# Mutations in a minibinder against ribosomal protein L7Ae

Target, a putative ribosomal protein L7Ae from Parabasalia: METVIEHGLHQINLSGNVAKGIRCTIKAILKGKARLVLLADDCENKDYKNLVAGLCKKHNVKLQAVEKKELLGRALGLTHFKADGSVRRQMNCGACAIIRYGSVDTQELDEFRKAFDPAVEEQA

Starting design, a 91-residue minibinder: GRELVRIMRNNGIDEKIIRAAQDTYKELREEEHMGEEEATLIALAMSSYVVVKRYGPDSPQVQGVKNELERRGAKMALEVHEVMKEYAINN

Here is the predicted structure of the unmutated complex.
């Protein structure tokens, strides 16, 4: 499940459009551009969770939980890659919003969309 | 965060709520790399969930938060405030 998320989100970031971090996620939801929002469960800040949940509920956007924000950081190219081995802040991607899935037909994108895209789930 | 604390105290908001808002401010500054003013306004707006739960949606405390955001022309923070208020009312 989370491997599908990581690999699919990586592809979407390369060929589509993903709002990264809380600020950009808020904007995407408010402008009606967000198709799916992902939120890390290991975000201990209740205010972040309440805000994202409230925005998704108000705007009818599906909210998909992931266990760790590190997954989002890896998928979106936001974590770490430090010359000295230290880790960049993982909280920079505790939330993200898919704006556009992209047009590249890859196995990773197809598996992601079958599992998590509300339009594909509905077709069953 | 000293300005966030000052705003919340001036509006009669409980110290426990202010402490939690300071934690949010720190995260916005350190993790999201927000400027000081933006982080202050967003942290203030996000605290509205707890402020509404504690004092009620029609309280002077909630109106005080809204007034401060309006006075600063903080359109995104105002939308965050309204979402948090609505969420607090419905939960």
């Amino acid at each position: 499940m989370e491997t599908v998320i990581e690999h699919g989100l990586h592809q979407i970031n390369l060929s589509g459009n993903v709002a990264k971090g809380i600020r950009c996620t808020i904007k995407a939801i408010l402008k009606g551009k967000a198709r799916l929002v992902l939120l890390a469960d290991d975000c201990e800040n209740k205010d972040y969770k309440n805000l994202v949940a409230g925005l998704c509920k108000k705007h009818n956007v599906k909210l998909q939980a992931v266990e760790k924000k590190e997954l989002l950081g890896r998928a979106l190219g936001l974590t770490h890659f430090k010359a000295d081995g230290s880790v960049r802040r993982q909280m920079n991607c505790g939330a993200c919003a898919i704006i556009r899935y992209g047009s590249v037909d890859t196995q990773e994108l197809d598996e992601f969309r079958k599992a998590f895209d509300p339009a594909v789930e509905e077709q069953a | 965060g000293r300005e966030l604390v000052r705003i919340m105290r001036n509006n009669g908001i409980d110290e426990k709520i202010i402490r939690a808002a300071q934690d949010t401010y720190k995260e916005l500054r350190e993790e999201e790399h927000m400027g000081e003013e933006e982080a202050t306004l967003i942290a203030l707006a996000m605290s509205s969930y707890v402020v509404v739960k504690r004092y009620g949606p029609d309280s002077p405390q909630v109106q005080g938060v809204k007034n401060e955001l309006e006075r600063r022309g903080a359109k995104m923070a105002l939308e965050v405030h309204e979402v948090m208020k609505e969420y607090a009312i419905n939960n």

The site is largely helical. Target residues Ile22, Ile26, Leu30, Tyr48, Leu51 and Leu55 provide a hydrophobic surface, accompanied by the polar Asn45 and Asn50 and the charged Arg23, Asp47 and Lys58. The binder meets this surface mainly with helices 2, 3 and 5. All structures and effects on binding described here are computed, and none has been measured in the laboratory. Each mutant is made from the best design so far and compared with it.

## Met46 to Phe

Changing Met46 to Phe, in binder helix 3, is predicted to weaken binding. The methionine lies against target Asp47, Tyr48 and Leu51, whereas the mutant cannot be placed reliably on the target. A rigid ring may fit poorly where a flexible chain can adapt. Met46 stays.

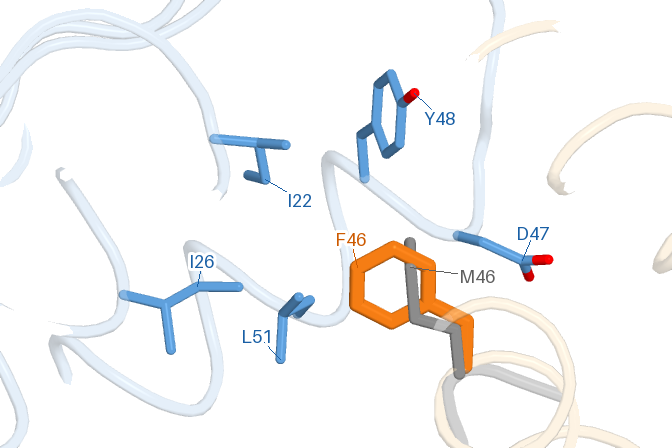
Met46 to Phe overlaid on the earlier design's pose, with the old side chain gray, the new one orange, and target Ile22, Ile26, Asp47, Tyr48 and Leu51 blue. Only one of the repeated predictions is pictured each time, with dashes for its possible hydrogen bonds; the text follows the consensus of the predictions, so the two can differ.

## Glu30 to His

Glu30 to His, in binder helix 2, leaves predicted binding about the same. Neither side chain keeps a consistent contact with the target, which probably explains why removing the charge matters little. The mutation is not kept.

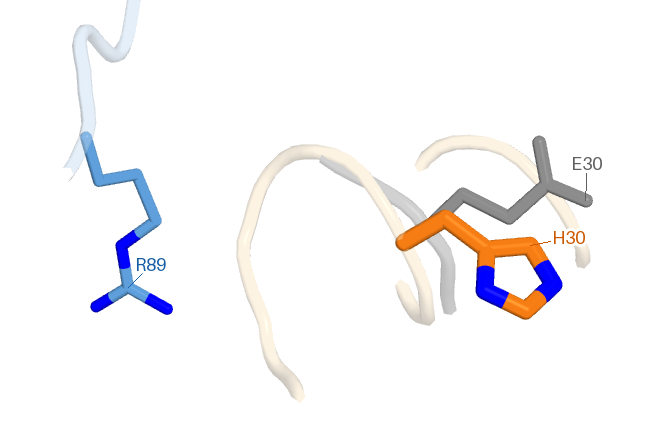
Glu30 to His, shown with target Arg89.

## Glu30 to Trp

The predicted effect of Glu30 to Trp is also neutral. Even this large ring finds no lasting contact. Elsewhere, binder Glu27 gains a hydrogen bond to target Tyr48, and binder Glu79 a salt bridge to target Lys58, without evident benefit. Glu30 remains.

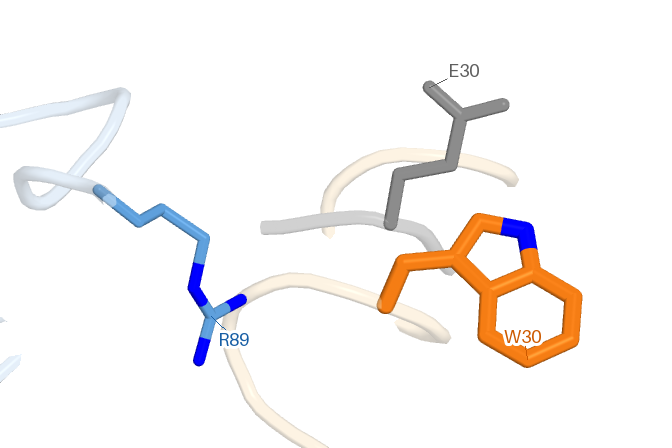
Glu30 to Trp, shown with target Arg89.

## Tyr49 to His

Tyr49 to His, in binder helix 3, makes little difference to predicted binding. The tyrosine only grazes target Asn50, while the histidine hydrogen-bonds to target Asp47. Binder Met76 also reaches target Leu30, and binder Glu79 pairs with target Lys58. These additions bring no clear advantage, so the starting design stands.

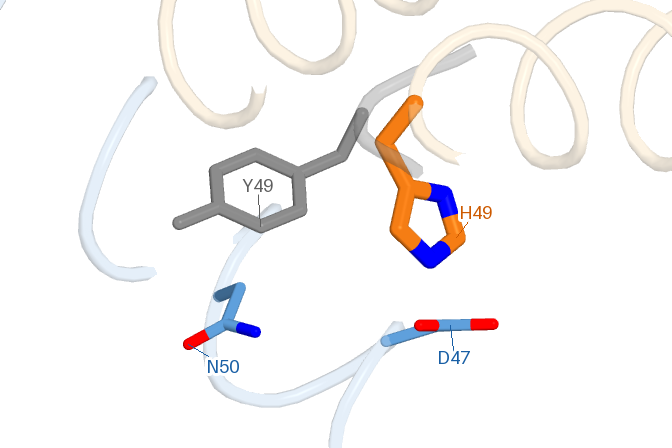
Tyr49 to His, with target Asp47 and Asn50.

## Glu32 to Met

For Glu32 to Met, in binder helix 2, the predicted effect is strongly negative. The glutamate rests against target Ile22 and hydrogen-bonds to its backbone; the mutant has no dependable bound arrangement. Methionine is a poor hydrogen-bond acceptor, so an anchoring interaction is plausibly lost. Glu32 is retained.

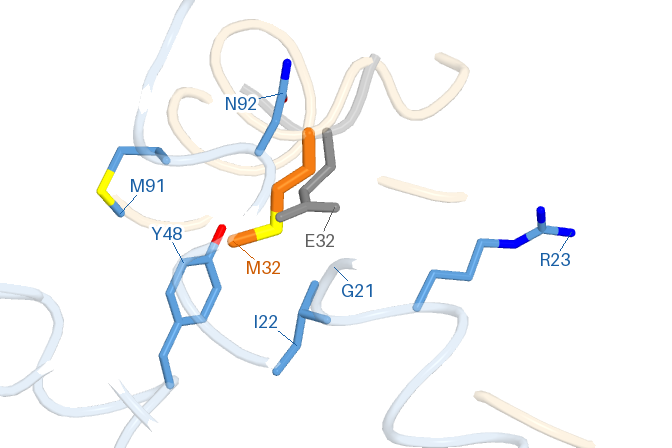
Glu32 to Met overlaid on the earlier design's pose, with target Gly21, Ile22, Arg23, Tyr48, Met91 and Asn92.

## Val50 to Arg

Val50 to Arg, in binder helix 3, is predicted to strengthen binding. Valine makes no persistent contact, whereas the longer, positively charged arginine forms a salt bridge with target Asp47. The gain could come from that pairing, from removing a hydrophobic group near a charge, or from both. Arg50 is carried forward.

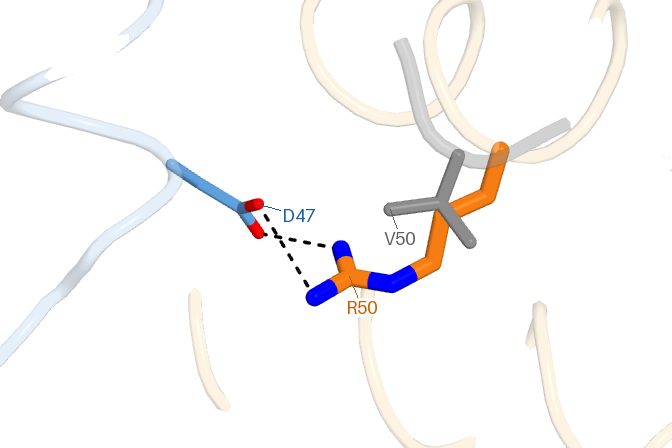
Val50 to Arg, with target Asp47.

## Ile42 to Met

Ile42 to Met, also in binder helix 3, has a positive predicted effect. Isoleucine does not engage the target consistently, but methionine settles against target Ile26. Its longer, unbranched chain probably reaches hydrophobic surface that isoleucine cannot. The best design so far now carries Met42 and Arg50.

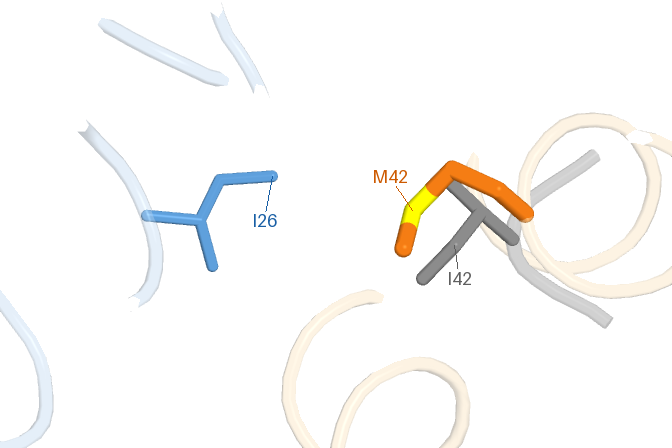
Ile42 to Met, with target Ile26.

## Arg50 to Val

Reverting Arg50 to Val is predicted to weaken binding. Arginine both lies along target Asp47 and pairs with its charge, while valine merely brushes it. Binder Thr24 gains a hydrogen bond to the same aspartate, apparently too little to compensate. Arg50 is kept.

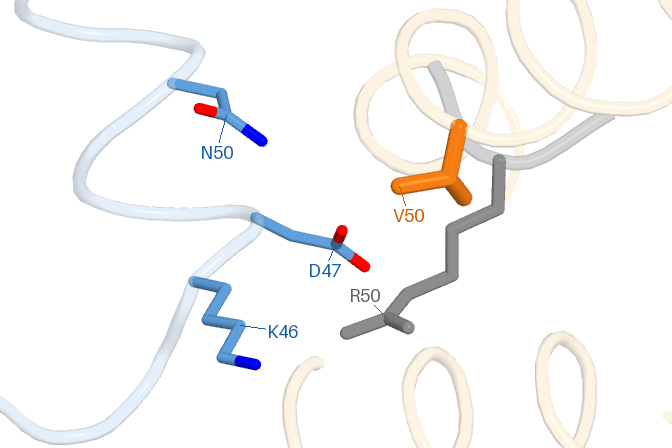
Arg50 to Val, with target Lys46, Asp47 and Asn50.

## Asn91 to Trp

At the binder's C terminus, Asn91 to Trp has no appreciable predicted effect. A marginal contact with target Lys57 becomes fuller packing by the indole ring. A chain end may be too mobile for this to add much, and the mutation is not adopted.

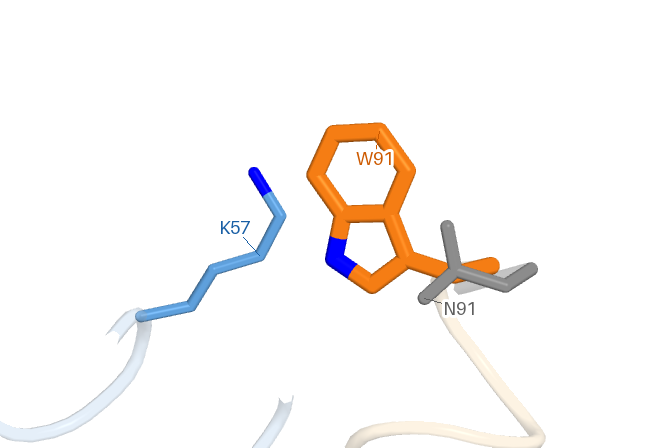
Asn91 to Trp, with target Lys57.

## Val83 to Phe

Val83 to Phe, in binder helix 5, is predicted to weaken binding greatly. Valine sits against target Gly54 and Leu55, and phenylalanine extends to target Leu51 and Lys58 as well. Binder His33 and Met76 also gain contacts, with target Met91 and Arg23 respectively. However, binder Met84 loses target Asn50, and binder Tyr87 loses target Ala53. Because glycine allows helices to approach closely, the ring may act as a wedge that displaces the end of helix 5. Val83 stays.

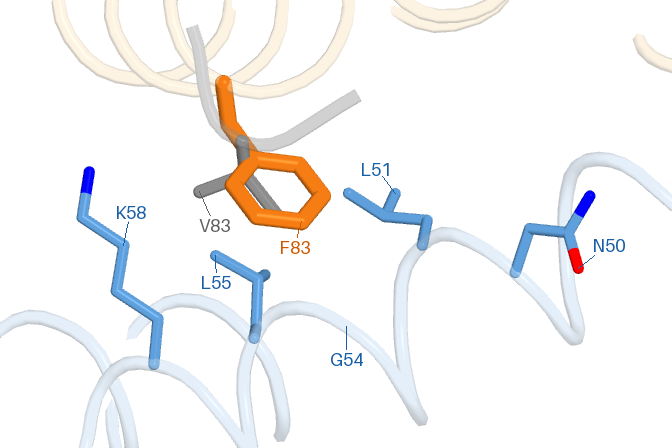
Val83 to Phe, with target Asn50, Leu51, Gly54, Leu55 and Lys58.

## Glu27 to Leu

The predicted effect of Glu27 to Leu, in binder helix 2, is positive. A hydrogen bond to target Asn45 gives way to packing against both Asn45 and Tyr48 of the target. Covering the aromatic ring may be worth more than a polar bond that competes with water. In addition, binder Glu31 gains a salt bridge to target Lys69, and binder His33 and Met76 meet target Met91 and Arg23, respectively. Leu27 joins Met42 and Arg50 in the best design so far.

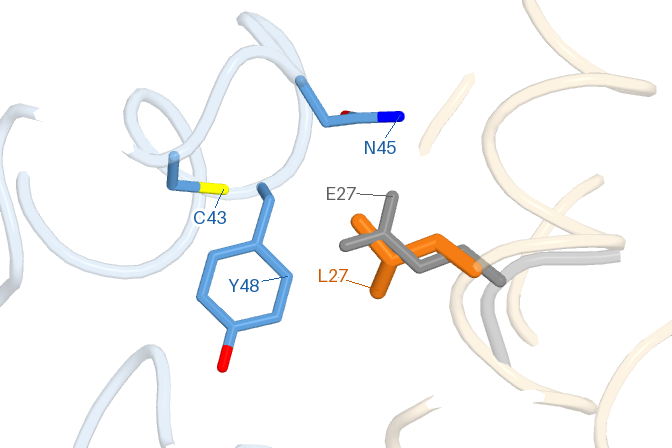
Glu27 to Leu, with target Cys43, Asn45 and Tyr48.

## Arg50 to Ser

Predicted binding is essentially unchanged by Arg50 to Ser. Serine hardly reaches target Asp47, and the salt bridge disappears, so that bridge is dispensable here. Arginine's earlier advantage may partly reflect a penalty for hydrophobic valine near the aspartate, or binder Leu27 may now make the bridge less important. Arg50 remains.

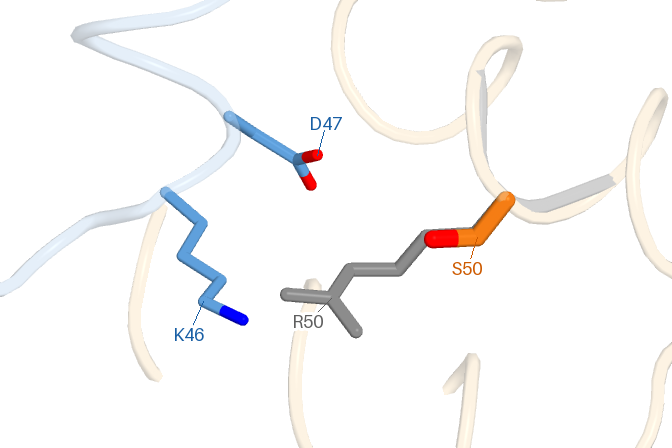
Arg50 to Ser, with target Lys46 and Asp47.

## Glu32 to Met with Leu27, Met42 and Arg50

In this background, Glu32 to Met is again predicted to weaken binding sharply. The glutamate fits against target Gly21, Ile22 and Tyr48, hydrogen-bonding to the Ile22 backbone and to Tyr48. Methionine still touches those two residues but makes neither bond, and binder Met42 parts from target Ile26. Filling the space thus seems insufficient, and the mutant is set aside.

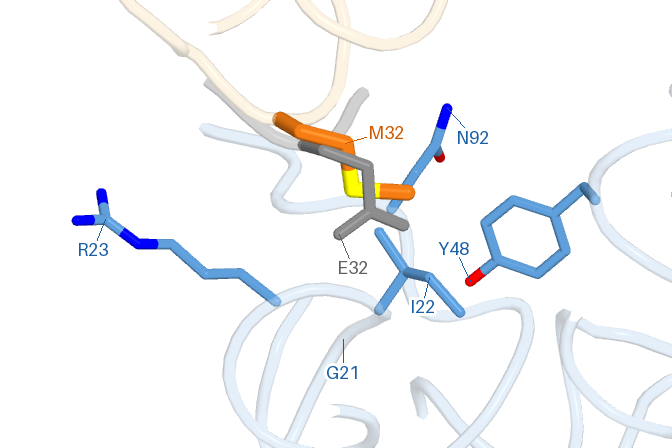
Glu32 to Met, with target Gly21, Ile22, Arg23, Tyr48 and Asn92.

## Val83 to Ala

Val83 to Ala has a neutral predicted effect. Alanine keeps target Leu55 but gives up target Gly54, which binder Met84 picks up. Binder Tyr87 gains target Lys57, while binder Glu32, His33 and Met76 lose some packing. Set beside the phenylalanine mutant, this suggests that the position tolerates a smaller side chain far better than a larger one. Val83 is retained.

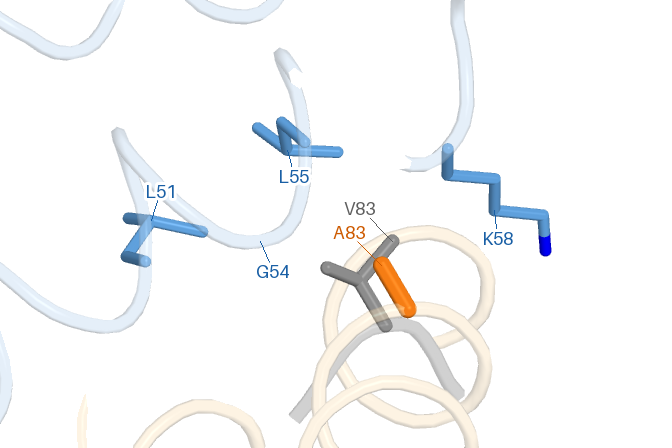
Val83 to Ala, with target Leu51, Gly54, Leu55 and Lys58.

## Met46 to Arg

Met46 to Arg has a large negative predicted effect. Methionine nestles against target Tyr48 and Leu51, and with arginine the binder's placement becomes uncertain. Burying a charge on this hydrophobic surface is probably costly and, like phenylalanine, arginine may be too bulky. Met46 is kept.

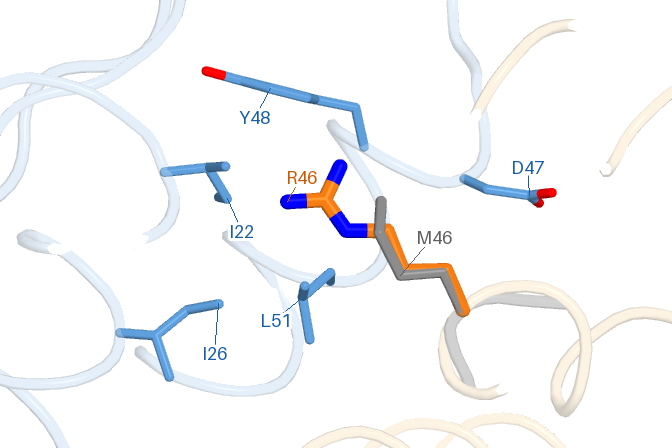
Met46 to Arg overlaid on the earlier design's pose, with target Ile22, Ile26, Asp47, Tyr48 and Leu51.

## Glu31 to Phe

Glu31 to Phe, in binder helix 2, is predicted neither to strengthen nor to weaken binding appreciably. The salt bridge to target Lys69 is exchanged for ring contacts with target Lys69, Asn92, Cys93 and Gly94. Binder Tyr87 gains target Lys57, and binder His33 loses target Met91. These changes may roughly cancel, and Glu31 stays.

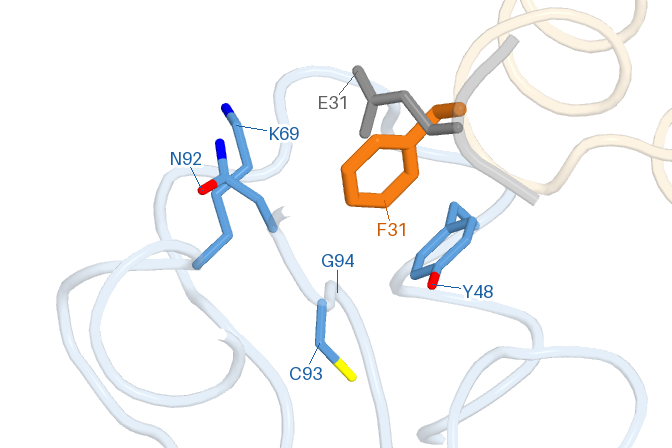
Glu31 to Phe, with target Tyr48, Lys69, Asn92, Cys93 and Gly94.

## Tyr87 to Gln

With Tyr87 to Gln, in binder helix 5, predicted binding holds about level. Tyrosine covers target Asn50, Ala53 and Gly54. Glutamine retains the Gly54 contact and hydrogen-bonds to the Asn50 backbone, while binder Val83 gains target Leu51. The new interactions appear to make up for the ring, but the mutation is not carried forward.

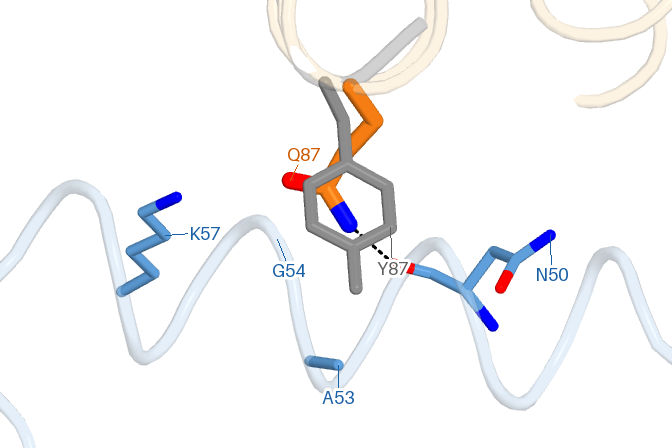
Tyr87 to Gln, with target Asn50, Ala53, Gly54 and Lys57.

## Glu86 to Asp

Shortening Glu86 to Asp, in binder helix 5, produces no clear change in predicted binding. Both acids form a salt bridge with target Lys58, whose flexible side chain presumably absorbs the difference in length. Glu86 remains.

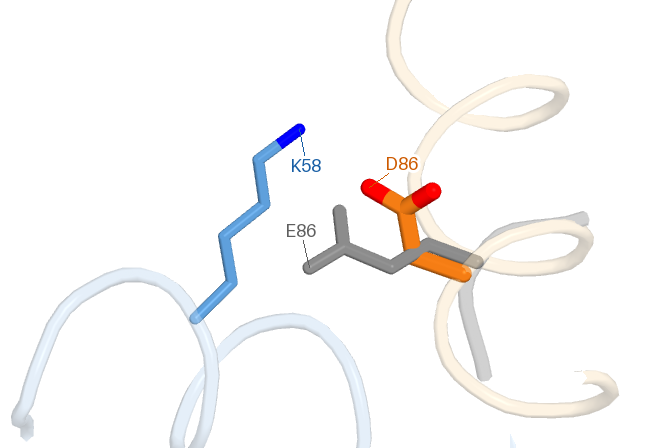
Glu86 to Asp, with target Lys58.

## Glu32 to Ile

Glu32 to Ile is predicted to weaken binding. Isoleucine contacts only target Ile22, losing the hydrogen bond to its backbone and the interactions with target Gly21 and Tyr48. Binder Met42 again separates from target Ile26, although binder Tyr87 gains target Lys57. Missing hydrogen bonds could account for the penalty with both isoleucine and methionine, but the contacts do not explain why isoleucine costs less. Glu32 stays.

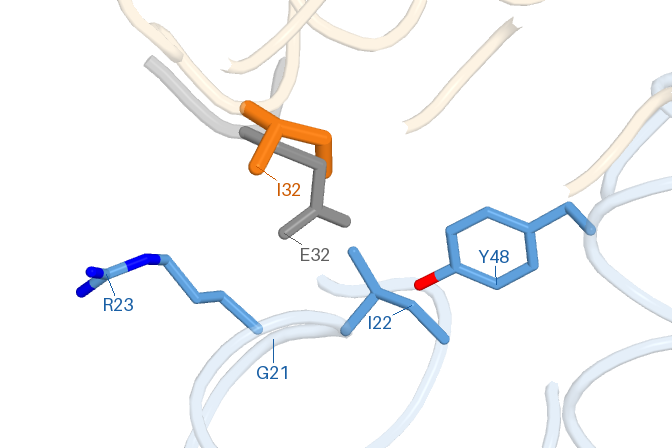
Glu32 to Ile, with target Gly21, Ile22, Arg23 and Tyr48.

## The final design and what the predictions favor

Best design overall: GRELVRIMRNNGIDEKIIRAAQDTYKLLREEEHMGEEEATLMALAMSSYRVVKRYGPDSPQVQGVKNELERRGAKMALEVHEVMKEYAINN

This design combines Glu27 to Leu, Ile42 to Met and Val50 to Arg. It is predicted to bind far more strongly than the starting design, and its interface is modelled with confidence.

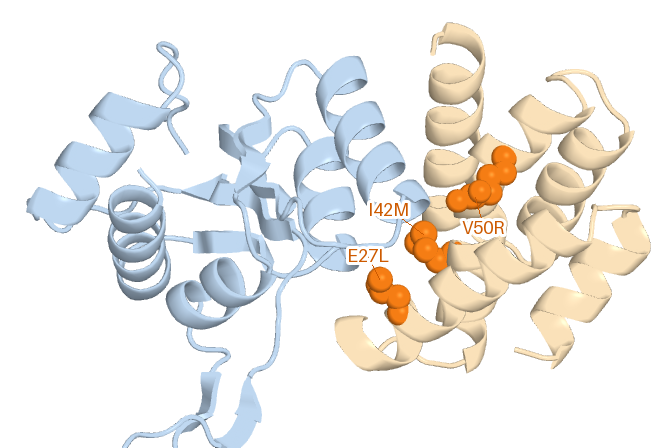
The whole final complex, with the target pale blue, the binder pale orange, and the side chains that differ from the start as orange spheres.

The predictions favor a binder that covers the target's hydrophobic surface with medium-sized aliphatic side chains: Leu27 on target Tyr48, Met42 on target Ile26, and Met46 on target Tyr48 and Leu51. Binder Met76, Val80 and Met84 extend this layer, though they are not varied here. Binder position 83, facing target Gly54 and Leu55, is best kept small, as valine or alanine.

The clearest polar preference is for binder Glu32, which hydrogen-bonds to target Tyr48 and the backbone of target Ile22. Near target Asp47, binder position 50 favors arginine over valine, with serine comparable to arginine in the final background. Binder positions 30, 31, 49, 86, 87 and 91 accept the mutations tried without clear gain.

The predictions disfavor a hydrophobic replacement for binder Glu32, a ring or a positive charge at position 46, and a bulky ring at position 83. Added contacts alone are a poor guide to predicted binding, so a new side chain is best judged together with what its neighbors gain or lose.